The target is a HEAT repeat-containing protein from Prolixibacteraceae, possibly a single domain of it.

Target sequence: MNKTKINQAIKTQLFSADKDQVLTALNKLKESGNKDYLPILFELMVAGCETEVEKQIQKLLGTVKDKETIPVFINALQEEHFKPIRKNIATSCWQNGLDFSDDIEVFVDLVINDNWETAFEAFTVIDNMEHFPSAEVMKPIKLKIARALKVADERRAYMLEELLKLST

Starting minibinder sequence: DFLREFDNPDAAVLADYLDQMLQATADEDDARFERVKGQFEDFLERFERENPGDEEAAAITRYVKHSLIAAIFVQFEAIVARQ

Predicted structure:
């Protein structure tokens, strides 16, 4: 059964050419937002929004507490379409404090393979984790980190070394 | 800059320590950087201890730890550039 929880008036405002309409809609989402709005917020950032709008979207994403949004964030980090905003998505993941530990390898891959800014945000997500997957799950991930460390530049090497220390 | 939006006196003190660390890097004063980093860490430890279970304190802690690591990387790159 497909249910949408999107208010069409809010969606129309989010896509308005009028910045004040977009900001009004973002403010409404503070009270009435849900996980179904996340892909829309990502689309606004990918399409290129004004700095003030981007800042307010980033602020809103950083306050998300609904655990059902975890797969939405993780899927977005893996979508090629959202590559230009991976930094912003990863920033949201450490800002909101949700538990992404079951998807730790997604962030490890970003630390290894992405641009410095995105890698640093992904590192922060891992650094904030309070617990980690089992040793059996972590073992191949640690081997991947160790291999990447052999060819890493100094900044990336620092992060990768810290990741080996943080995981059990 | 979200740290100062919390309107929290302890967050402002932590933000001020972070600014001092960045200034120490700009001044190439590695000893001052390490001294201020120690003061920051001591203050943060007390802040966490005094605010158990506080959601605002937890959010502030996430933001300042991210900023601390960023400041460490800025210093690291500055040291490497001098060699």
């Amino acid at each position: 059964m497909n249910k949408t929880k999107i208010n069409q008036a809010i969606k129309t405002q989010l896509f308005s050419a009028d910045k004040d309409q977009v900001l009004t809609a973002l403010n409404k989402l503070k009270e009435s937002g849900n996980k179904d709005y996340l892909p829309i917020l990502f689309e606004l950032m990918v399409a290129g929004c004004e700095t003030e709008v981007e800042k307010q979207i980033q602020k809103l994403l950083g306050t998300v507490k609904d655990k059902e949004t975890i797969p939405v964030f993780i899927n977005a980090l893996q979508e090629e379409h959202f590559k230009p905003i991976r930094k912003n998505i990863a920033t949201s993941c450490w800002q909101n404090g949700l538990d992404f530990s079951d998807d730790i390898e997604v962030f490890v891959d970003l630390v290894i393979n992405d641009n410095w800014e995105t890698a640093f945000e992904a590192f922060t997500v891992i650094d904030n984790m309070e617990h980690f997957p089992s040793a059996e799950v972590m073992k191949p991930i640690k081997l991947k980190i160790a291999r990447a460390l052999k060819v890493a530049d100094e900044r990336r090497a620092y992060m990768l070394e810290e990741l080996l220390k943080l995981s059990t | 800059d979200f740290l100062r939006e919390f309107d929290n006196p302890d967050a402002a003190v932590l933000a001020d320590y972070l600014d001092q660390m960045l200034q120490a890097t700009a001044d190439e004063d590695d000893a001052r950087f390490e001294r201020v980093k120690g003061q920051f860490e001591d203050f943060l430890e007390r802040f966490e201890r005094e605010n158990p279970g506080d959601e605002e304190a937890a959010a502030i802690t996430r933001y300042v730890k991210h900023s601390l690591i960023a400041a460490i990387f800025v210093q690291f790159e500055a040291i490497v550039a001098r060699q």

All structures and binding changes described here are computational predictions, not experimental observations.

## Trial 1: positions 69 and 76

Ile69→Thr + Phe76→Ile alters the binder's fourth helix, where Ile69 rests against target Phe120, Phe123 and Asp127, and Phe76 against target Glu154. Predicted affinity rises sharply relative to the start, and this variant becomes the working design.

Thr69 keeps both phenylalanine contacts and leaves Asp127, while Ile76 adds target Tyr158. Binder Arg62, Ile72 and Val80 also gain contacts, although Glu5 loses a salt bridge and Phe73 leaves Tyr158. Smaller side chains may let the helix settle better, but neither mutation can be credited alone.

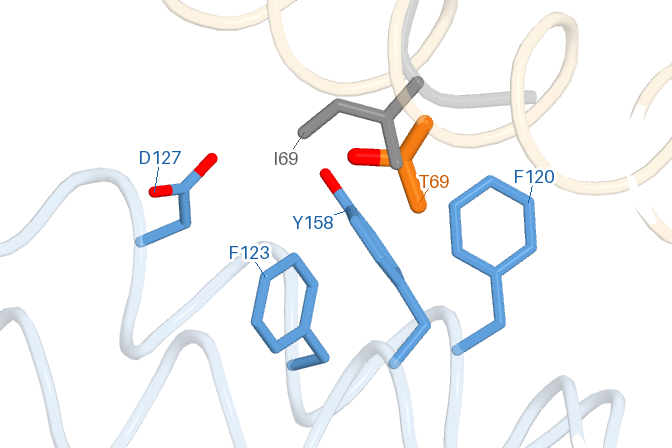
Ile69→Thr, with the old side chain in gray, the new one in orange, and target Phe120, Phe123, Asp127 and Tyr158 in blue. These views use one predicted model apiece and draw its polar contacts as dashes; the text follows the consensus of the predictions, so the two can differ.

## Trial 2: positions 55, 62 and 80

The mutations are Glu55→Asn + Arg62→Glu + Val80→Thr. Glu55 forms a salt bridge with target Lys65, and Val80 touches target Glu154. Arg62 hydrogen-bonds to the backbone of target Trp94 and Gln95 and lies against Trp94, Gly97 and Asn128. After these changes, modelled affinity is much lower.

The salt bridge, backbone bonds and Gly97 contact disappear, while Thr80 hydrogen-bonds to Glu154. Glutamate cannot donate hydrogen bonds to backbone carbonyls as arginine does, which may explain part of the loss.

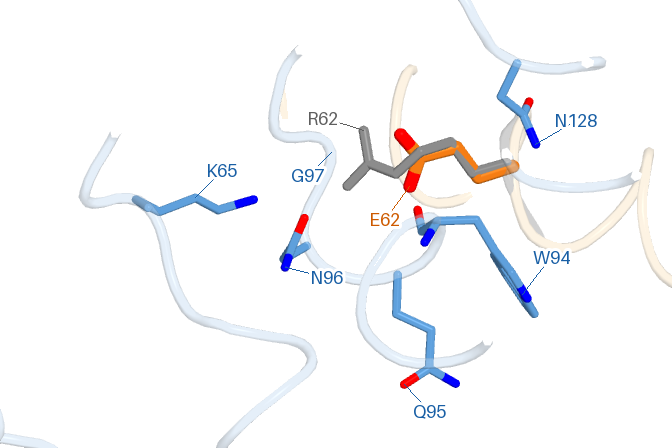
Arg62→Glu beside target Lys65, Trp94, Gln95, Gly97 and Asn128.

## Trial 3: positions 62 and 80

Arg62→Glu + Val80→Thr again changes the residues facing target Trp94 and Glu154, but retains binder Glu55. The variant is predicted to be a far worse binder than the working design.

Glu62 again lacks the backbone bonds, and Glu55 loses its salt bridge even without being mutated. Asn55 is therefore not needed for a large loss, and the bond from Thr80 to Glu154 does not prevent one.

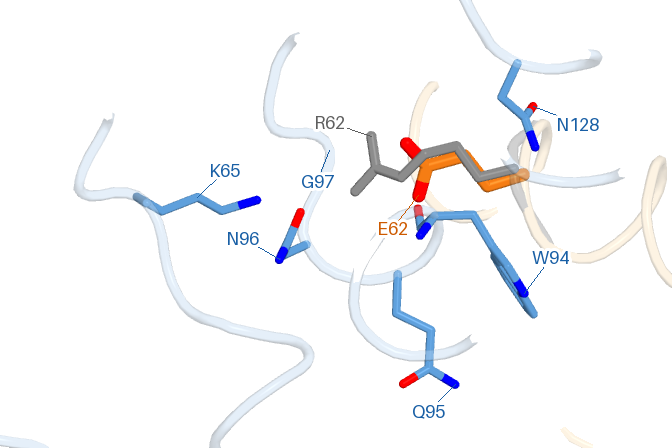
Arg62→Glu with target Lys65, Asn128 and the stretch from Trp94 to Gly97.

## Trial 4: positions 62, 63 and 69

Arg62→Ser + Tyr63→Met + Thr69→Leu replaces the backbone-binding arginine, a tyrosine that touches target Trp94 and hydrogen-bonds to Gln95, and the threonine on target Phe120 and Phe123. The combination is expected to strongly disfavor complex formation.

Ser62 bonds to target Asn128 instead of the Trp94 and Gln95 backbone, Met63 only grazes Trp94, and Leu69 keeps both aromatic partners. Losing arginine's reach is a plausible cause, though it is not isolated.

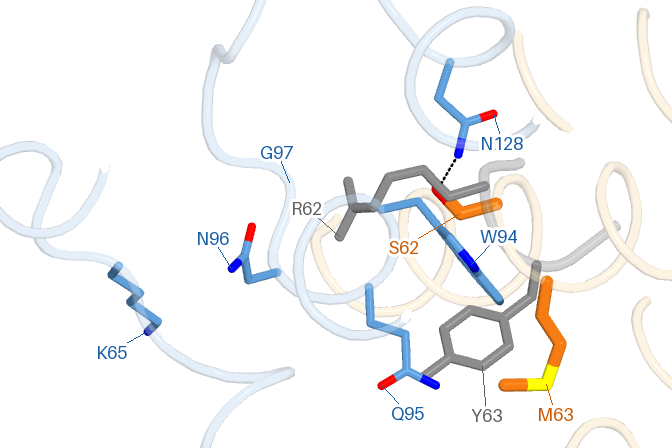
Arg62→Ser + Tyr63→Met near target Trp94, Gln95 and Asn128.

## Trial 5: positions 72 and 73

Ile72→Glu + Phe73→His changes an isoleucine on target Tyr158 and a ring lodged among target Trp116, Phe120, Arg155 and Met159. On the prediction, this pair counts as a heavy loss for binding.

Glu72 scarcely reaches Tyr158, and His73 meets Trp116, Phe120 and Tyr158 but leaves Arg155 and Met159. Polar side chains probably suit this largely hydrophobic patch poorly.

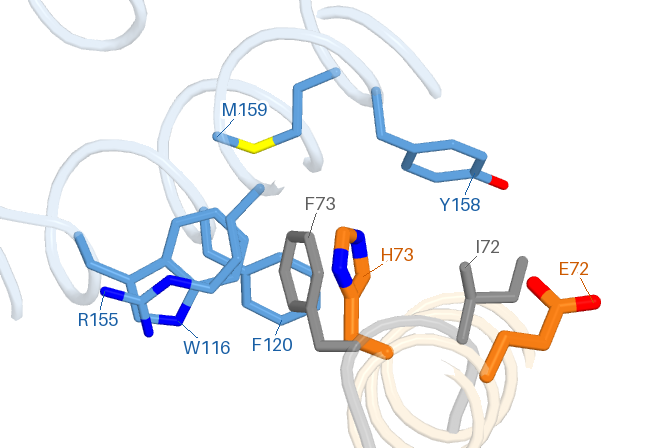
Ile72→Glu + Phe73→His with target Trp116, Phe120, Arg155, Tyr158 and Met159.

## Trial 6: positions 63, 69 and 76

Tyr63→Phe + Thr69→Leu + Ile76→Trp alters residues resting, respectively, on target Trp94 and Gln95, Phe120 and Phe123, and Glu154 and Tyr158. Computed affinity falls steeply relative to the working design.

Phe63 lacks the hydrogen bond to Gln95, Leu69 trades Phe123 for target Thr124 and Asp127, and Trp76 adds target Arg155. Binder Arg62 loses its backbone bond to Trp94, suggesting that the added bulk displaces the helix.

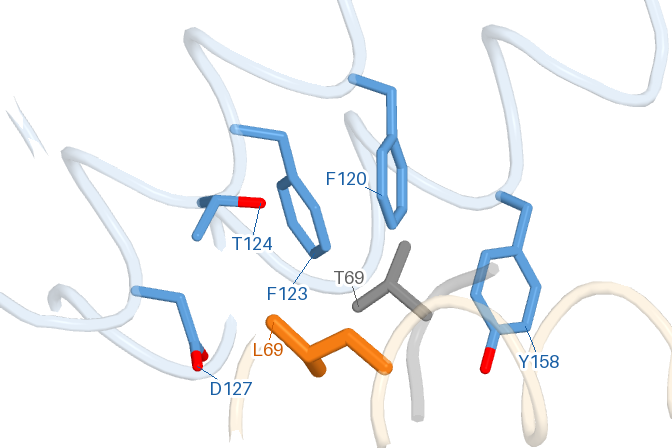
Thr69→Leu among target Phe120, Phe123, Thr124 and Asp127.

## Trial 7: positions 63 and 65

Tyr63→Leu + Lys65→His replaces the tyrosine bonded to target Gln95 and the binder's own Lys65, which brushes target Asp127 and Asn128. Afterward, predicted affinity is about the same, and the working design stands.

Leu63 keeps only target Trp94, while His65 hydrogen-bonds to Asp127 and leans on Asn128. Either the gain offsets the loss or neither matters much.

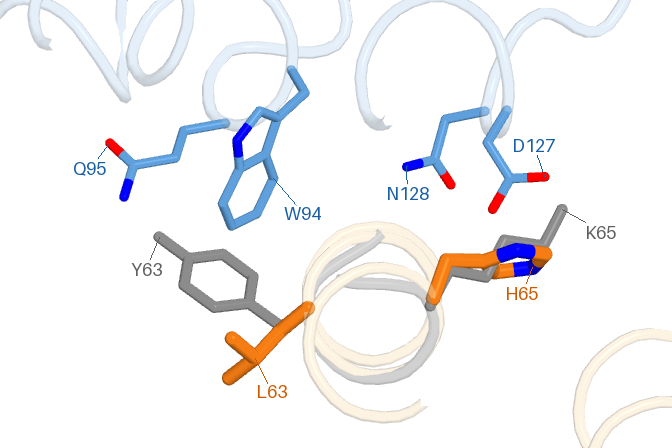
Tyr63→Leu + Lys65→His with target Trp94, Gln95, Asp127 and Asn128.

## Trial 8: positions 63 and 72

Tyr63→Gln + Ile72→Val removes the ring on target Trp94 and Gln95 and shortens the side chain on target Tyr158. The variant is modelled as roughly as good a binder as the working design and is not adopted.

Gln63 retains Trp94, and Val72 retains Tyr158. The hydrogen bond to Gln95 appears dispensable, since no new contact replaces it here.

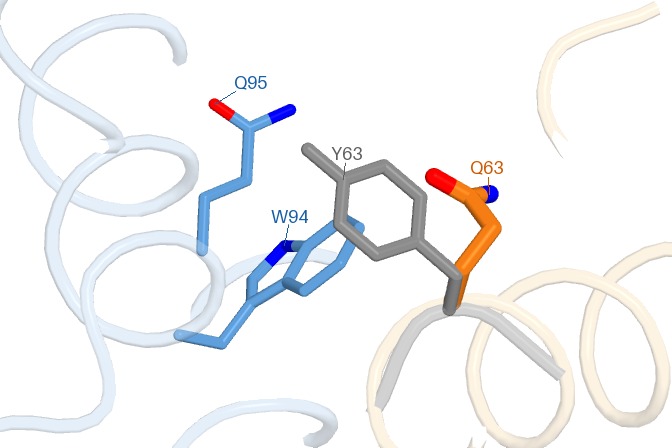
Tyr63→Gln beside target Trp94 and Gln95.

## Trial 9: positions 1 and 62

Asp1→Gln + Arg62→Gln changes a terminal residue with no lasting target contact and the arginine bonded to the target backbone. The pair is predicted to weigh heavily against complex formation.

Gln62 touches target Trp94 and Asn128 without the backbone bonds, and binder Glu55 loses its salt bridge. Because Gln1 also stays clear of the target, position 62 is the likelier cause, even with a neutral replacement.

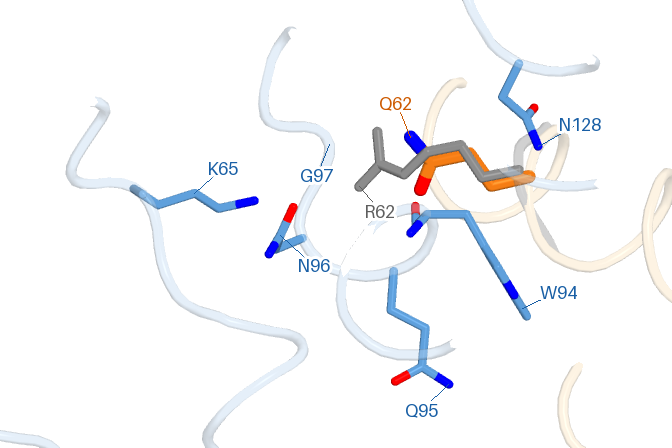
Arg62→Gln near target Lys65, Trp94, Gln95 and Asn128.

## Trial 10: positions 65 and 66

In Lys65→Tyr + His66→Ile, the outgoing lysine skims target Asp127 and Asn128. The histidine sits among target Trp94, Phe120, Glu121 and Thr124, hydrogen-bonding to Glu121. This pair rates as a major setback for predicted binding.

The variant cannot be placed reliably on the target, so its contacts offer no explanation. Isoleucine's side chain cannot bond to Glu121, but the tyrosine may also contribute.

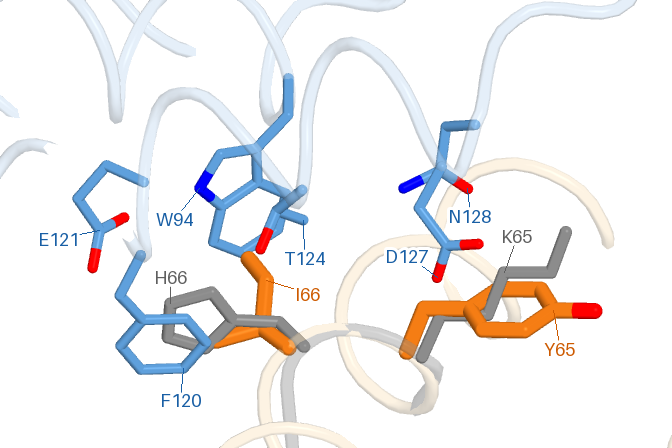
Lys65→Tyr + His66→Ile laid onto the working design's pose, with target Trp94, Phe120, Glu121, Thr124, Asp127 and Asn128.

## Trial 11: positions 63 and 77

Tyr63→Gln + Glu77→Asp replaces the tyrosine on target Trp94 and Gln95 and a glutamate now in only marginal contact with target Arg155. Predicted affinity rises, and both mutations enter the working design.

Gln63 keeps Trp94, and Asp77 forms a salt bridge with Arg155. Since Gln63 was part of a neutral pair in trial 8, the gain probably comes from the shorter acid placing its charge better.

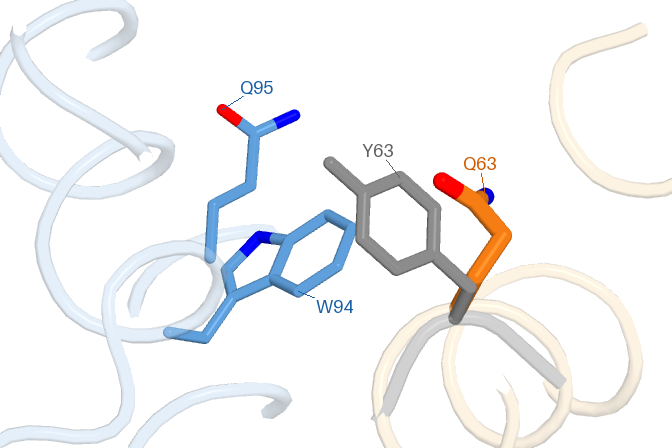
Tyr63→Gln with target Trp94 and Gln95.

## Trial 12: positions 55 and 73

Glu55→Gln + Phe73→Trp neutralizes the partner of target Lys65 and enlarges the ring on target Phe120, Arg155 and Met159. After these mutations, computed affinity is far lower.

The salt bridge is gone, while Trp73 keeps the old contacts and adds target Trp116. The lost charge pair, crowding by the indole, or both could be responsible.

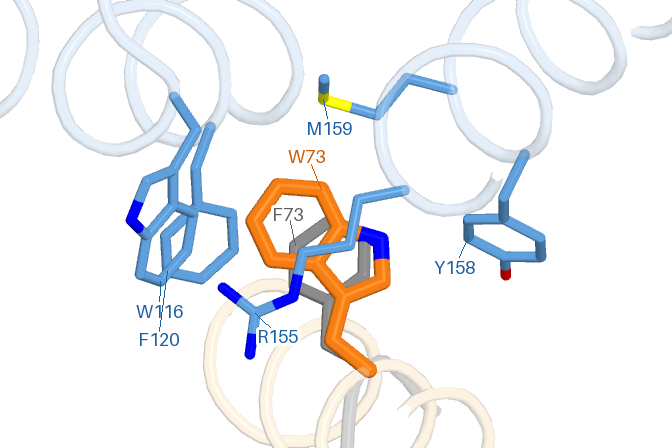
Phe73→Trp among target Trp116, Phe120, Arg155, Tyr158 and Met159.

## Trial 13: positions 48 and 80

Glu48→Arg + Val80→Leu changes a third-helix residue with no stable target partner and the valine on target Glu154. The variant is expected to bind about as well as the working design and is not kept.

Arg48 pairs with target Glu130, and Leu80 stays on Glu154 while binder Ile76 leaves it. A peripheral salt bridge may add little because water competes for both charges.

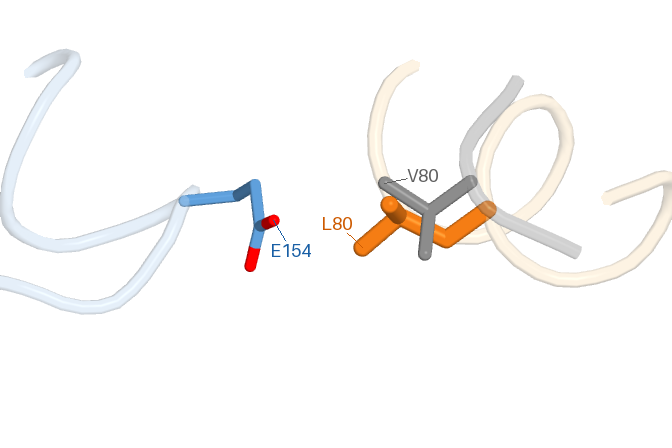
Val80→Leu beside target Glu154.

## Trial 14: positions 41, 72 and 80

Glu41→Arg + Ile72→Val + Val80→Leu alters another unengaged third-helix residue and the side chains on target Tyr158 and Glu154. The set is predicted to leave complex formation essentially unaffected, so the working design remains.

Arg41 forms a salt bridge with target Glu162, again without evident benefit. Val72 and Leu80 keep their partners, suggesting that both positions tolerate modest aliphatic changes.

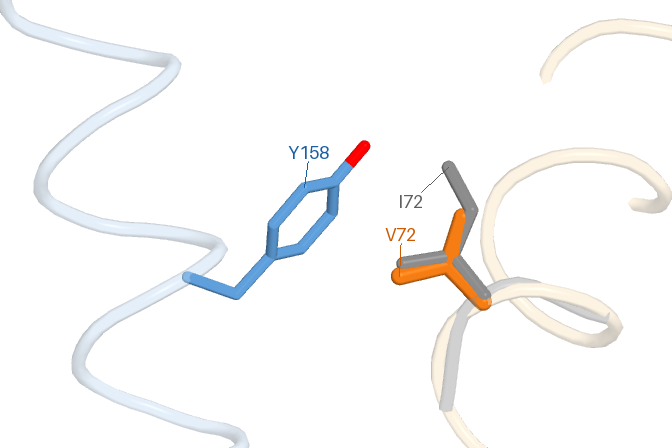
Ile72→Val beside target Tyr158.

## Trial 15: positions 65 and 76

Lys65→Arg + Ile76→Tyr replaces the lysine grazing target Asp127 and Asn128 and the isoleucine on target Glu154 and Tyr158. The pair amounts to a large loss in modelled binding.

Arg65 remains just as loosely engaged. Tyr76 hydrogen-bonds to Glu154 but leaves Tyr158, and binder Val80 loses Glu154. An aromatic ring seems to fit poorly here, consistent with trials 1 and 6.

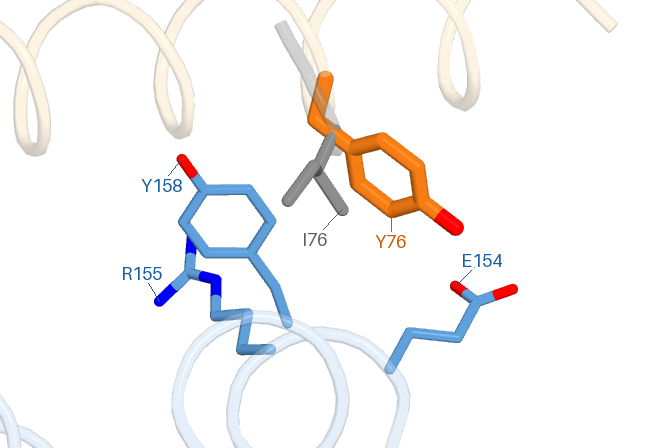
Ile76→Tyr with target Glu154, Arg155 and Tyr158.

## Trial 16: positions 62 and 76

Arg62→Ala + Ile76→Leu truncates the backbone-binding arginine and moves the branch point of the side chain on target Glu154 and Tyr158. Predicted affinity falls far below that of the working design.

Ala62 retains only target Trp94, Leu76 hardly meets either partner, and binder Val80 leaves Glu154. Missing hydrogen bonds and looser packing may both contribute.

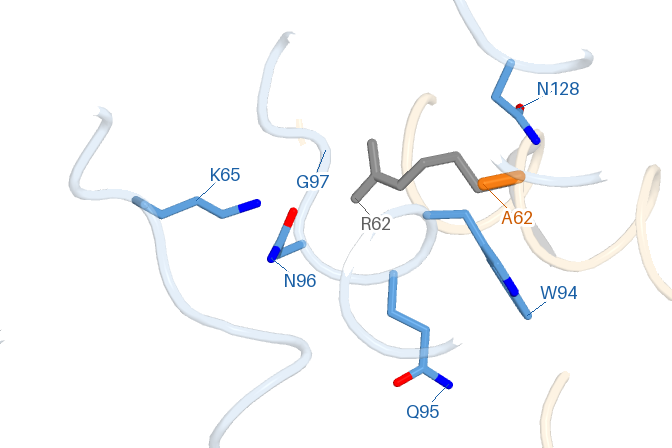
Arg62→Ala near target Trp94, Gln95, Gly97 and Asn128.

## Trial 17: positions 1, 43 and 64

Asp1→Ser + Phe43→Thr + Val64→Ala changes residues at the binder's N-terminus and in its third and fourth helices, none in sustained contact with the target. Afterward, predicted affinity is higher, and all three mutations are carried forward.

The new residues do not engage the target either, so contacts do not explain the gain.

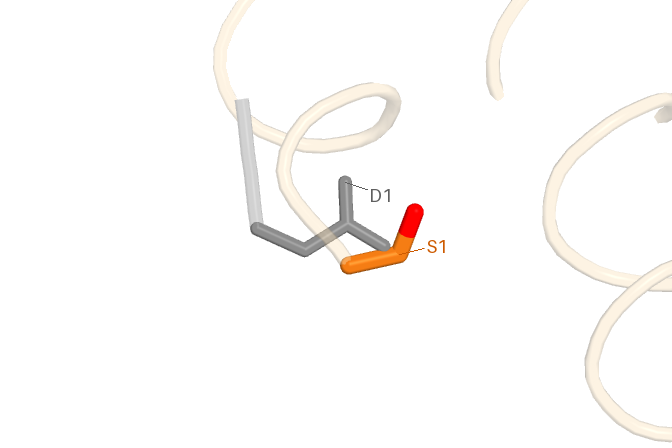
Asp1→Ser, with no target residue close enough to be drawn.

## What the predictions favor

The best design overall carries Asp1→Ser + Phe43→Thr + Tyr63→Gln + Val64→Ala + Ile69→Thr + Phe76→Ile + Glu77→Asp. It is predicted to bind far better than the start, with a confidently modelled interface.

Final sequence: SFLREFDNPDAAVLADYLDQMLQATADEDDARFERVKGQFEDTLERFERENPGDEEAAAITRQAKHSLTAAIFVQIDAIVARQ

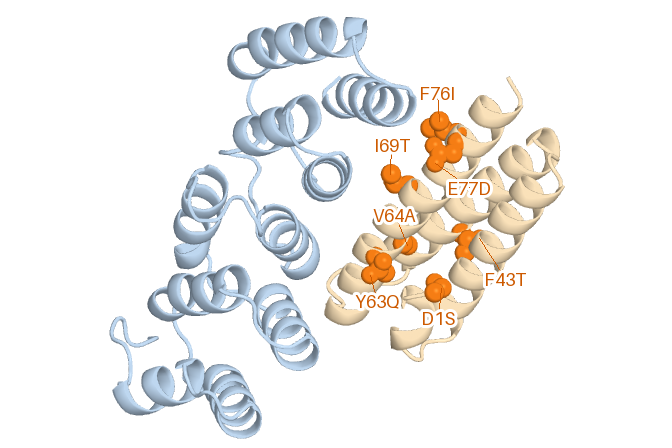
The final complex, with the target in pale blue, the binder in pale orange and side chains that differ from the start as orange spheres.

The binder's fourth helix carries the interface. Although mutations were always tested in groups, the predictions consistently favor Arg62 for bonding to the backbone of target Trp94 and Gln95, despite the like charge of nearby target Lys65. They also favor keeping Glu55 paired with that lysine and His66 bonded to target Glu121.

Further along, they favor a small threonine at 69 on target Phe120 and Phe123, with Ala70 alongside, and phenylalanine at 73 among target Trp116, Phe120, Arg155 and Met159. Isoleucine at 76 suits target Glu154 and Tyr158, and aspartate at 77 suits target Arg155. Positions 72 and 80 accept modest aliphatic changes, position 63 needs no ring, and extra salt bridges from the third helix bring no clear predicted gain.

The changes to avoid are those found in variants with much weaker predicted binding: replacing Glu55, Arg62, His66 or Phe73, or placing leucine at 69, glutamate at 72, or leucine or an aromatic ring at 76.